# Fitting a nanobody to an ArnR1-like winged helix domain

A surface that mixes hydrocarbon with charge poses a double problem: a binder must cover the nonpolar side chains without cutting the charged ones off from water and leaving them unpaired. The site studied here, on an ArnR1-like winged helix-turn-helix domain-containing protein from Thermoplasmata, is such a surface. It is mostly helical, with leucine, isoleucine, methionine and phenylalanine lying among glutamates and lysines.

Target sequence: MNFIIKLLIMEEGFVLSNKFRKVVFNELITSDANARDISKKHHIPLSAVERAIKDLEGAGLIKEDKDRYTLTKEGEKLAEKLKRQMI

Starting nanobody (VHH, 125 residues): QVQLVESGGGSVQAGGSLRLSCAASGSISRITYYGWFRQAPGKEREGVAALSKAFGSAYYANSVKGRFTVSLDNAKNTVYLQMNSLKPEDTALYYCAAKSRYSDSSGSSDDFDYWGQGTQVTVSA

Predicted starting complex, target first:
């Protein structure tokens, strides 16, 4: 039994309940990005994007790689789960 | 590199309580999950509880729900497993485990990267 997957199910509300975390997480599903690019693309204040990034990184869903952010393996598992449930 | 050291195991009569401790040291700032596992002789290792460091949420095996509680003291970097209403079936070697944000995780049971040496819990009838 994978206990991390069970916890990730409980954590999907963390992503979906905040519009900025949702925007940032969804952006990083399709491409790596830095905070400034996300802020400009989605017309969201840079500070709000930075807060969402800090929250998602602290939760272990994203990581920094070469001055940009990508999903962790846990983030990828959550992304796959959200895709299956939403459709 | 993360080191995990369990303590607090011992022998207790059925119905008793024990609290296990797991001191984490090393590169612990990147840990995202802690877990407790156990293995009885002749059985496969099984998950007992897991804790999200960021959210404080916990997940428990059905066999221990309502009896065991996992918690974390961030100041001490120590994970606890409070075990109440112990049964002989809880007799096992208990392991602390941790998951790192940056690990590849491909070689770990239940995706946990770091493991302690274990602490023995023996519950007599």
């Amino acid at each position: 039994m994978n206990f991390i997957i069970k916890l990730l199910i409980m954590e999907e509300g963390f992503v979906l309940s905040n519009k900025f975390r949702k925007v940032v997480f969804n952006e990083l599903i399709t491409s790596d990005a830095n905070a400034r690019d996300i802020s400009k693309k989605h017309h969201i204040p840079l500070s709000a994007v930075e807060r969402a990034i800090k929250d998602l990184e602290g939760a272990g869903l994203i990581k920094e790689d070469k001055d940009r952010y990508t999903l962790t393996k846990e983030g990828e598992k959550l992304a796959e789960k959200l895709k299956r449930q939403m459709i | 590199q993360v080191q995990l050291v369990e303590s607090g195991g011992g022998s207790v009569q059925a119905g008793g309580s024990l609290r296990l401790s797991c001191a984490a040291s090393g590169s612990i700032s990147r840990i995202t999950y802690y877990g407790w596992f156990r293995q009885a002789p002749g059985k496969e290792r099984e998950g007992v509880a897991a804790l999200s460091k960021a959210f404080g949420s916990a997940y428990y095996a059905n066999s221990v729900k309502g009896r065991f509680t996992v918690s974390l003291d961030n100041a001490k970097n120590t994970v606890y497993l409070q075990m109440n209403s112990l049964k002989p079936e809880d007799t096992a070697l208990y392991y602390c485990a941790a998951k790192s944000r940056y690990s590849d995780s491909s070689g770990s049971s239940d995706d946990f990267d770091y493991w302690g040496q274990g602490t023995q819990v023996t519950v007599s009838a």

All structures and binding effects were computed rather than measured, and they may be mistaken. Residues are numbered sequentially along each chain, without an antibody numbering scheme. Every substitution was in the nanobody, and each mutant was built on, and compared with, the best design so far. The starting design could not be placed reliably on the target.

## 1. S57P/D104N

S57P/D104N reduced predicted binding. Proline restricted the backbone in CDR2, while asparagine removed a negative charge from CDR3. Neither the starting design nor the mutant had a dependable binding mode, so no contact could account for the decline.

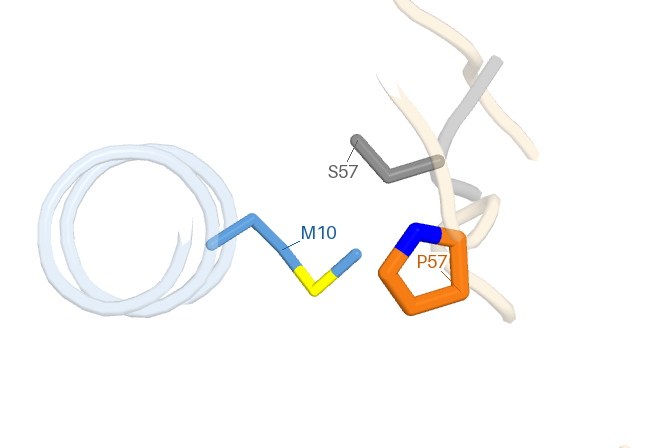
S57P near target M10, with the old binder laid onto the new pose; in close-ups the old side chain is gray, the new one orange and target residues blue. The close-ups each come from a single predicted structure, whose polar contacts are dashed; the text follows the consensus of the predictions, so the two can differ.

## 2. D110Y

The CDR3 substitution D110Y was predicted to be neutral. Exchanging a small carboxylate for an aromatic ring offered more surface to bury, but the nanobody's position remained uncertain. The starting design was retained.

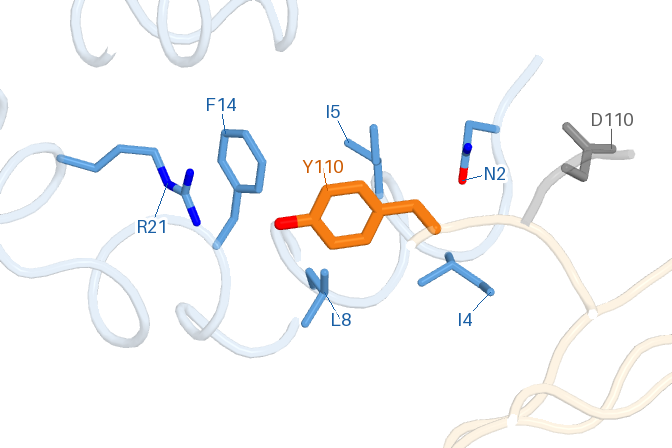
D110Y with target N2, I4, I5 and L8, the old binder overlaid on the new pose.

## 3. D110H/F112I

D110H/F112I underperformed the starting design in silico. Within CDR3, an imidazole replaced an acid and a branched aliphatic group replaced a phenyl ring. With the complex still undefined, neither change could be singled out.

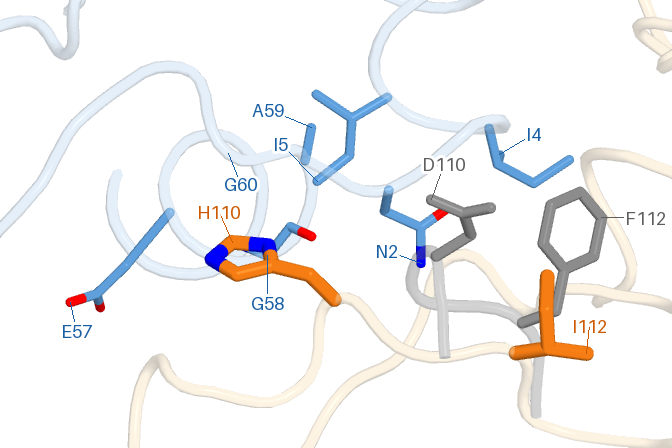
D110H/F112I with target N2, I4, I5 and E57 to G60, the old binder overlaid on the new pose.

## 4. S52R/F55N

The pair S52R/F55N was predicted to impair binding. It made CDR2 more polar, adding a long cation and trading an aromatic ring for an amide. No trustworthy interface emerged to explain the result.

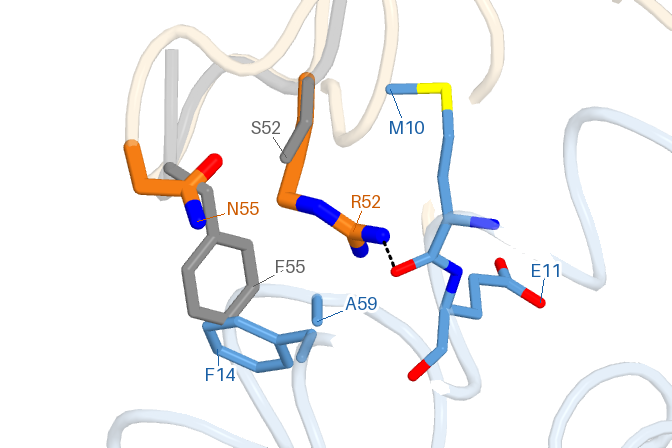
S52R/F55N with target M10, E11, F14 and A59, the old binder overlaid on the new pose.

## 5. S52R/F112W

Predicted binding also fell with S52R/F112W, which combined the CDR2 arginine with a larger ring in CDR3. Two unfavorable mutants now shared S52R, casting suspicion on it, but each carried a second change and neither yielded reliable contacts.

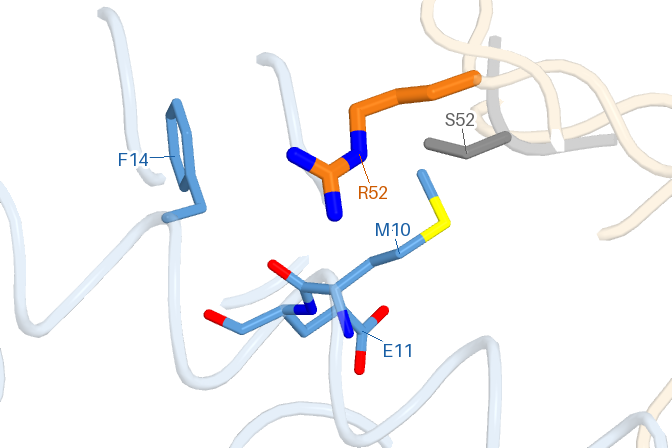
S52R with target M10, E11 and F14.

## 6. A50R

On its own, A50R was predicted to be deleterious. A methyl group at the base of CDR2 became a long, charged side chain. The position may have lacked room for it, although the unresolved binding mode left that conjectural.

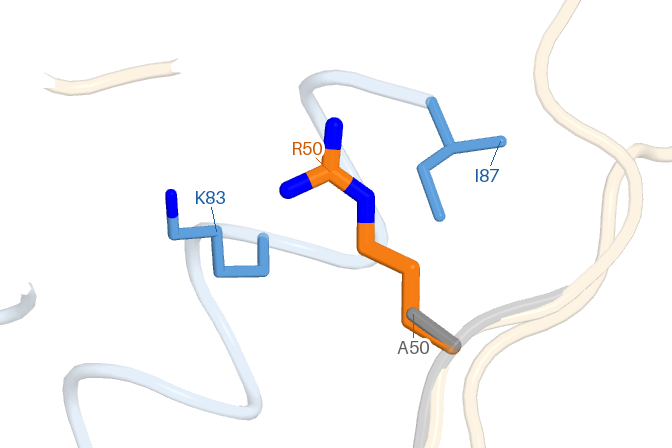
A50R with target K83 and I87, the old binder overlaid on the new pose.

## 7. Y33R/D110Y

Y33R/D110Y improved predicted binding and became the best design so far. A defined interface appeared for the first time. In CDR1, R33 formed salt bridges with target E11 and E74, donated a hydrogen bond to the backbone of target A59, and lay against target I4, L7 and E74. Arginine suits such mixed surroundings, since its methylene chain can cover hydrocarbon while its guanidinium group reaches carboxylates.

Y110 only grazed target I4. Because D110Y alone had been neutral, the arginine probably made the difference, though it was never tested without the tyrosine. Both were carried forward.

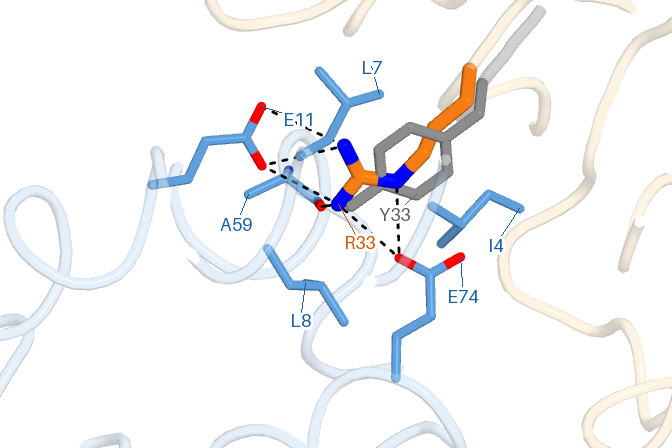
Y33R among target I4, L7, L8, E11, A59 and E74.

## 8. A50L/Y59D/R101E

With A50L/Y59D/R101E, predicted binding dropped sharply, and the model no longer settled on a complex. Nanobody A50 had rested against target F3, Y59 had covered target F3, K6 and L7, and R101 had adjoined target E57. Crowding at position 50, an acid in place of the covering ring, or repulsion between E101 and target E57 could each have contributed.

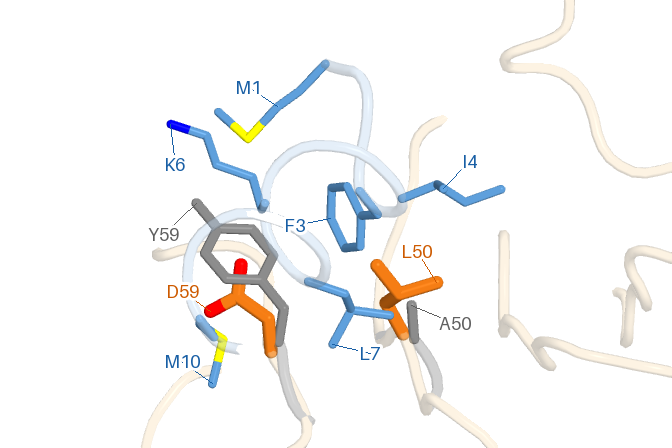
A50L/Y59D with target F3, I4, K6, L7 and M10, the mutant overlaid on the earlier pose.

## 9. L51I/F55M/F112A

L51I/F55M/F112A was predicted to be strongly deleterious, and the binding mode became uncertain. Nanobody L51 had only brushed target L7, whereas F55 had met target E11, F14 and A59, and F112 had leaned on target I4. All three replacements were nonpolar, so preserving hydrophobic character was evidently insufficient; size or shape presumably mattered somewhere in the set.

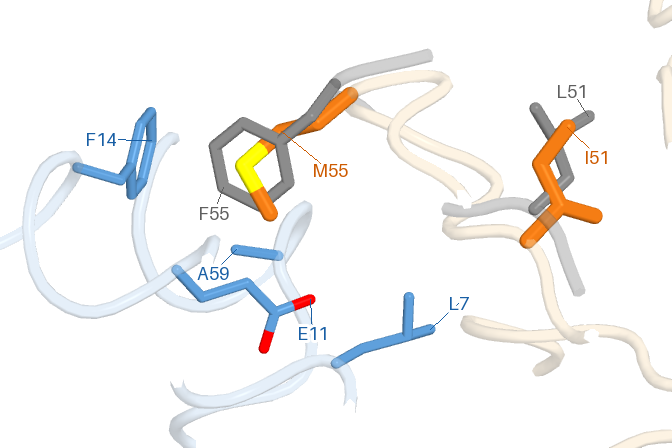
L51I/F55M with target L7, E11, F14 and A59.

## 10. S57A/R101K

S57A/R101K underperformed by a wide margin in silico and could not be placed with confidence. Nanobody S57 had made glancing contact with target L7, M10 and E11, and R101 had lain against target E57. One substitution removed only a hydroxyl and the other conserved the charge, so these contacts did not explain so large an effect.

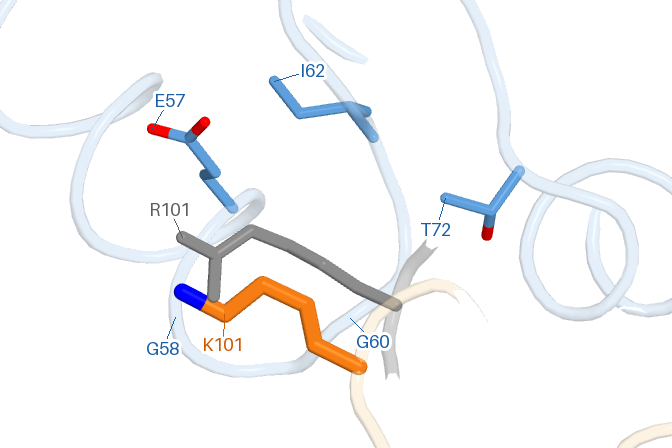
R101K with target E57, G58, G60, I62 and T72.

## 11. S57D/Y59F/S106L

The combination S57D/Y59F/S106L was predicted to diminish binding greatly, leaving no well-defined complex. It put an acid where nanobody S57 had skirted target E11, removed the hydroxyl from the ring covering target F3, K6 and L7, and introduced leucine where S106 had touched target K73. Repulsion from E11 was plausible, but was not separated from the other changes.

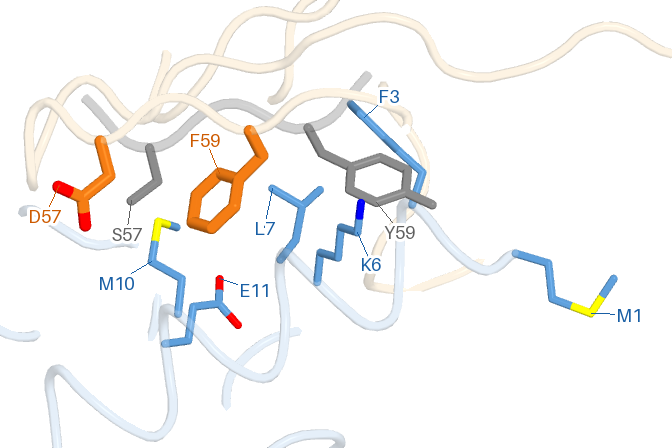
S57D/Y59F with target F3, K6, L7, M10 and E11.

## 12. T32Y/R33M/D111S

Predicted binding was severely reduced by T32Y/R33M/D111S, and the interface could no longer be resolved. Methionine preserved a flexible chain at position 33 but could not form the salt bridges to target E11 and E74, a likely cost. Tyrosine also added bulk where T32 had met target G60, while the replaced D111 had only marginal contact with target N2 and I4.

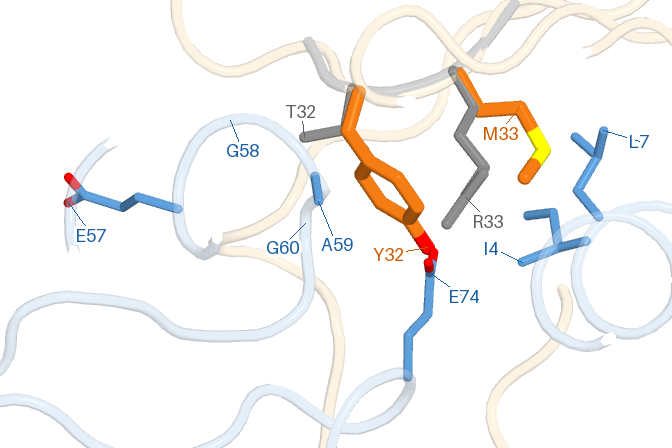
T32Y/R33M with target I4, L7, E57 to G60 and E74, the mutant overlaid on the earlier pose.

## 13. Y102R/F112G

Y102R/F112G was predicted to impair binding heavily, again without a dependable pose. Two aromatic contacts of CDR3 were given up: Y102 with target K63, and F112 with target I4. Arginine risked repelling that lysine, and glycine left no side chain to cover the isoleucine.

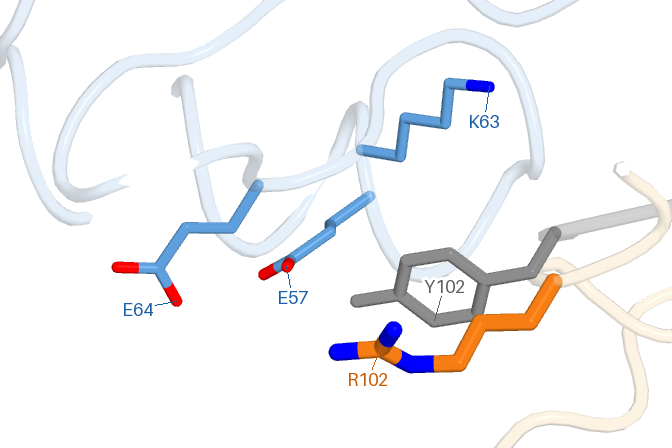
Y102R with target E57, K63 and E64, the mutant overlaid on the earlier pose.

## 14. F112I

The single substitution F112I caused a large reduction in predicted binding, and the defined pose was lost. Isoleucine, although hydrophobic, did not stand in for the phenyl ring against target I4. The ring may have supplied reach or supported the conformation of CDR3. Loss of F112 might therefore have been enough to explain mutants 9 and 13.

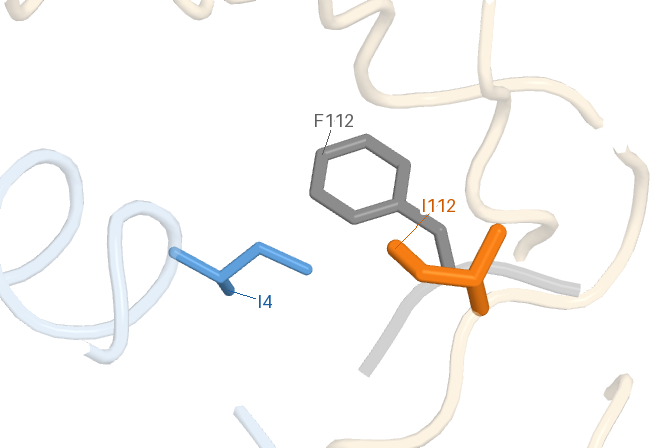
F112I beside target I4, the mutant overlaid on the earlier pose.

## 15. F55I

F55I outperformed the best design so far in silico and replaced it. Like the phenylalanine, I55 contacted target E11, F14 and A59, but it also reached target M10. The pose shifted, bringing nanobody S52 and S57 against M10 and A54 against target A59. In exchange, nanobody T32 left target G60, R33 left target I4, and S52 lost a hydrogen bond to target E11.

The compact, branched side chain probably let CDR2 settle more closely around the methionine. The same exchange of phenylalanine for isoleucine thus had opposite predicted effects at positions 55 and 112.

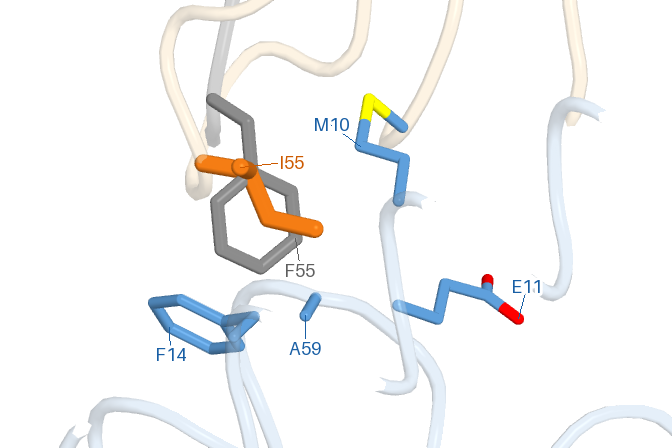
F55I with target M10, E11, F14 and A59.

## 16. Y59W/Y102Q

Y59W/Y102Q was predicted to diminish binding. Tryptophan covered the same target residues as tyrosine, namely F3, K6, L7 and M10, gaining no new partner. Y102 had contacted target E57 and K63 and hydrogen-bonded to E57, whereas Q102 made no lasting contact. The salt bridge from nanobody R33 to target E11 also disappeared. These losses probably mattered, but could not be apportioned between the substitutions.

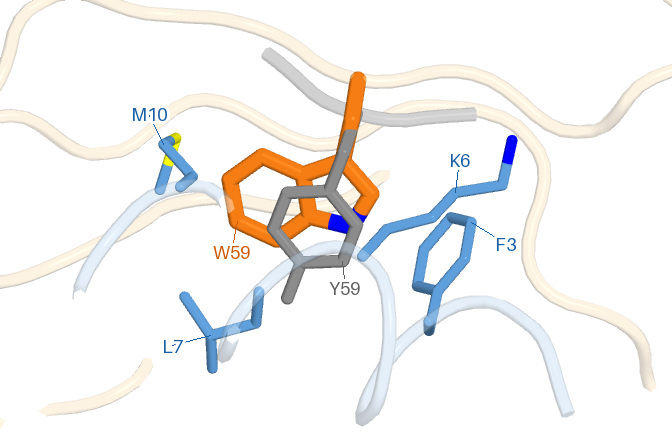
Y59W over target F3, K6, L7 and M10.

## 17. R33Y/I55F/Y102E

R33Y/I55F/Y102E lowered predicted binding drastically. The restored Y33 touched target I4, L7 and E11 and hydrogen-bonded to E11, but both salt bridges were gone. E102 engaged nothing steadily, giving up the tyrosine's contacts with target E57 and K63. As the pose shifted, nanobody positions 52, 55, 57 and 59 all lost target M10.

New hydrogen bonds, from nanobody S52 to target E11 and from the Y110 backbone to target N2, did not compensate, nor did contact between nanobody K99 and target I4. The result was consistent with the earlier evidence for R33 and I55.

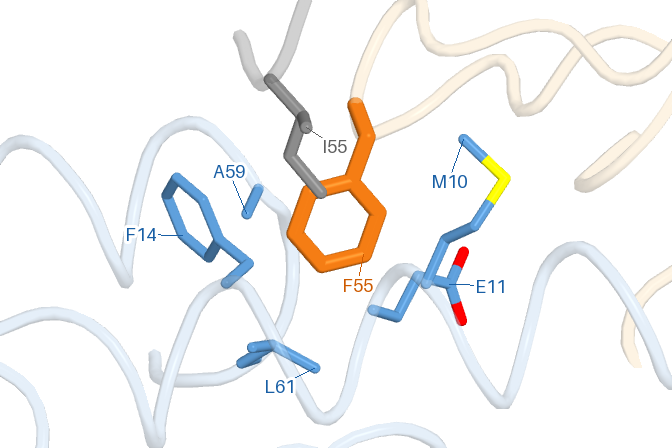
I55F with target M10, E11, F14, A59 and L61.

## 18. T32I/S106D/G107L

T32I/S106D/G107L was predicted to boost binding and became the best design so far. Neither S106 nor G107 had been holding the target steadily. Now D106 formed a salt bridge with target K73, and L107 nestled among target I4, L8, E74 and K77, where leucine could cover both nonpolar residues and the methylene stems of charged ones. In CDR1, I32 met target G58, whereas threonine had met target A59.

Nanobody D104 also gained contacts with target T72 and K73, including a hydrogen bond to the K73 backbone. Nanobody S52 left target M10, R101 left target E57, and Y102 lost its hydrogen bond to E57. The new CDR3 contacts offered a reasonable explanation, although no substitution was tested separately.

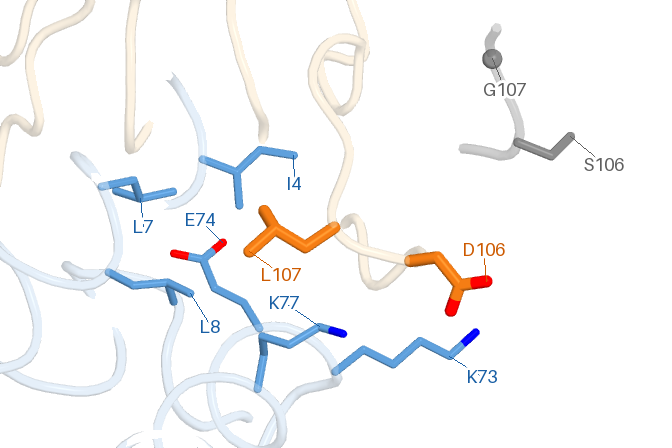
S106D/G107L with target I4, L7, L8, K73, E74 and K77, the old binder overlaid on the new pose.

## 19. Y59A

Truncation by Y59A reduced predicted binding. The alanine still touched target K6 and L7 but no longer reached F3 or M10. Nanobody R33, S57 and L107 also lost contact with target L7, M10 and I4, respectively. Renewed contacts of nanobody S52 with target M10 and Y102 with target E57 did not offset this, suggesting that the ring helped seat the nanobody across the target's first helix.

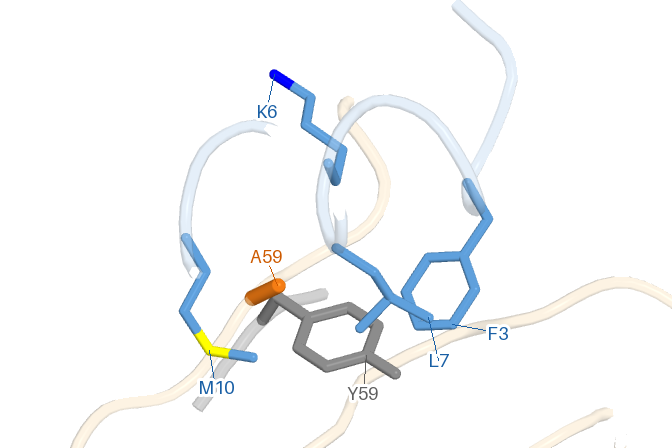
Y59A with target F3, K6, L7 and M10.

## The final design

Mutant 18 was the best overall, carrying T32I/Y33R/F55I/S106D/G107L/D110Y. It far outperformed the starting nanobody in silico and had a confidently modelled interface.

Final sequence: QVQLVESGGGSVQAGGSLRLSCAASGSISRIIRYGWFRQAPGKEREGVAALSKAIGSAYYANSVKGRFTVSLDNAKNTVYLQMNSLKPEDTALYYCAAKSRYSDSDLSSYDFDYWGQGTQVTVSA

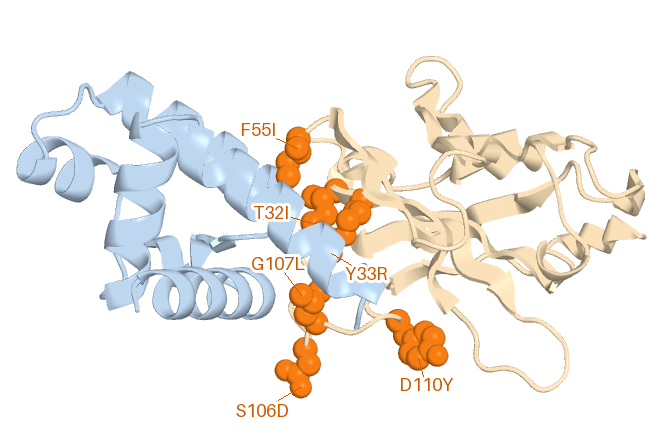
The final complex, with the target pale blue, the nanobody pale orange and side chains that differ from the start as orange spheres.

## What this target wants from a binder

The predictions favored nonpolar cover of the target's first helix, supported by well-placed salt bridges. Arginine at nanobody position 33 paired with target E11 and E74. Isoleucine at 55 fitted against target M10, F14 and A59, tyrosine at 59 spanned target F3, K6, L7 and M10, and a small alanine at 50 adjoined target F3. In CDR3, the favored design had leucine at 107 against target I4 and L8, with aspartates at 104 and 106 pairing with target K63 and K73, respectively, though their individual contributions were untested.

The predictions argued against shrinking Y59 to alanine and against replacing F112, even though the latter was not among the final direct contacts. Less directly, they disfavored removing the charge at 33, replacing Y102, enlarging A50 or putting arginine at 52. Two like-charge pairs remained, nanobody K65 near target K6 and nanobody D111 near target E74, and whether relieving them would improve predicted binding was left open.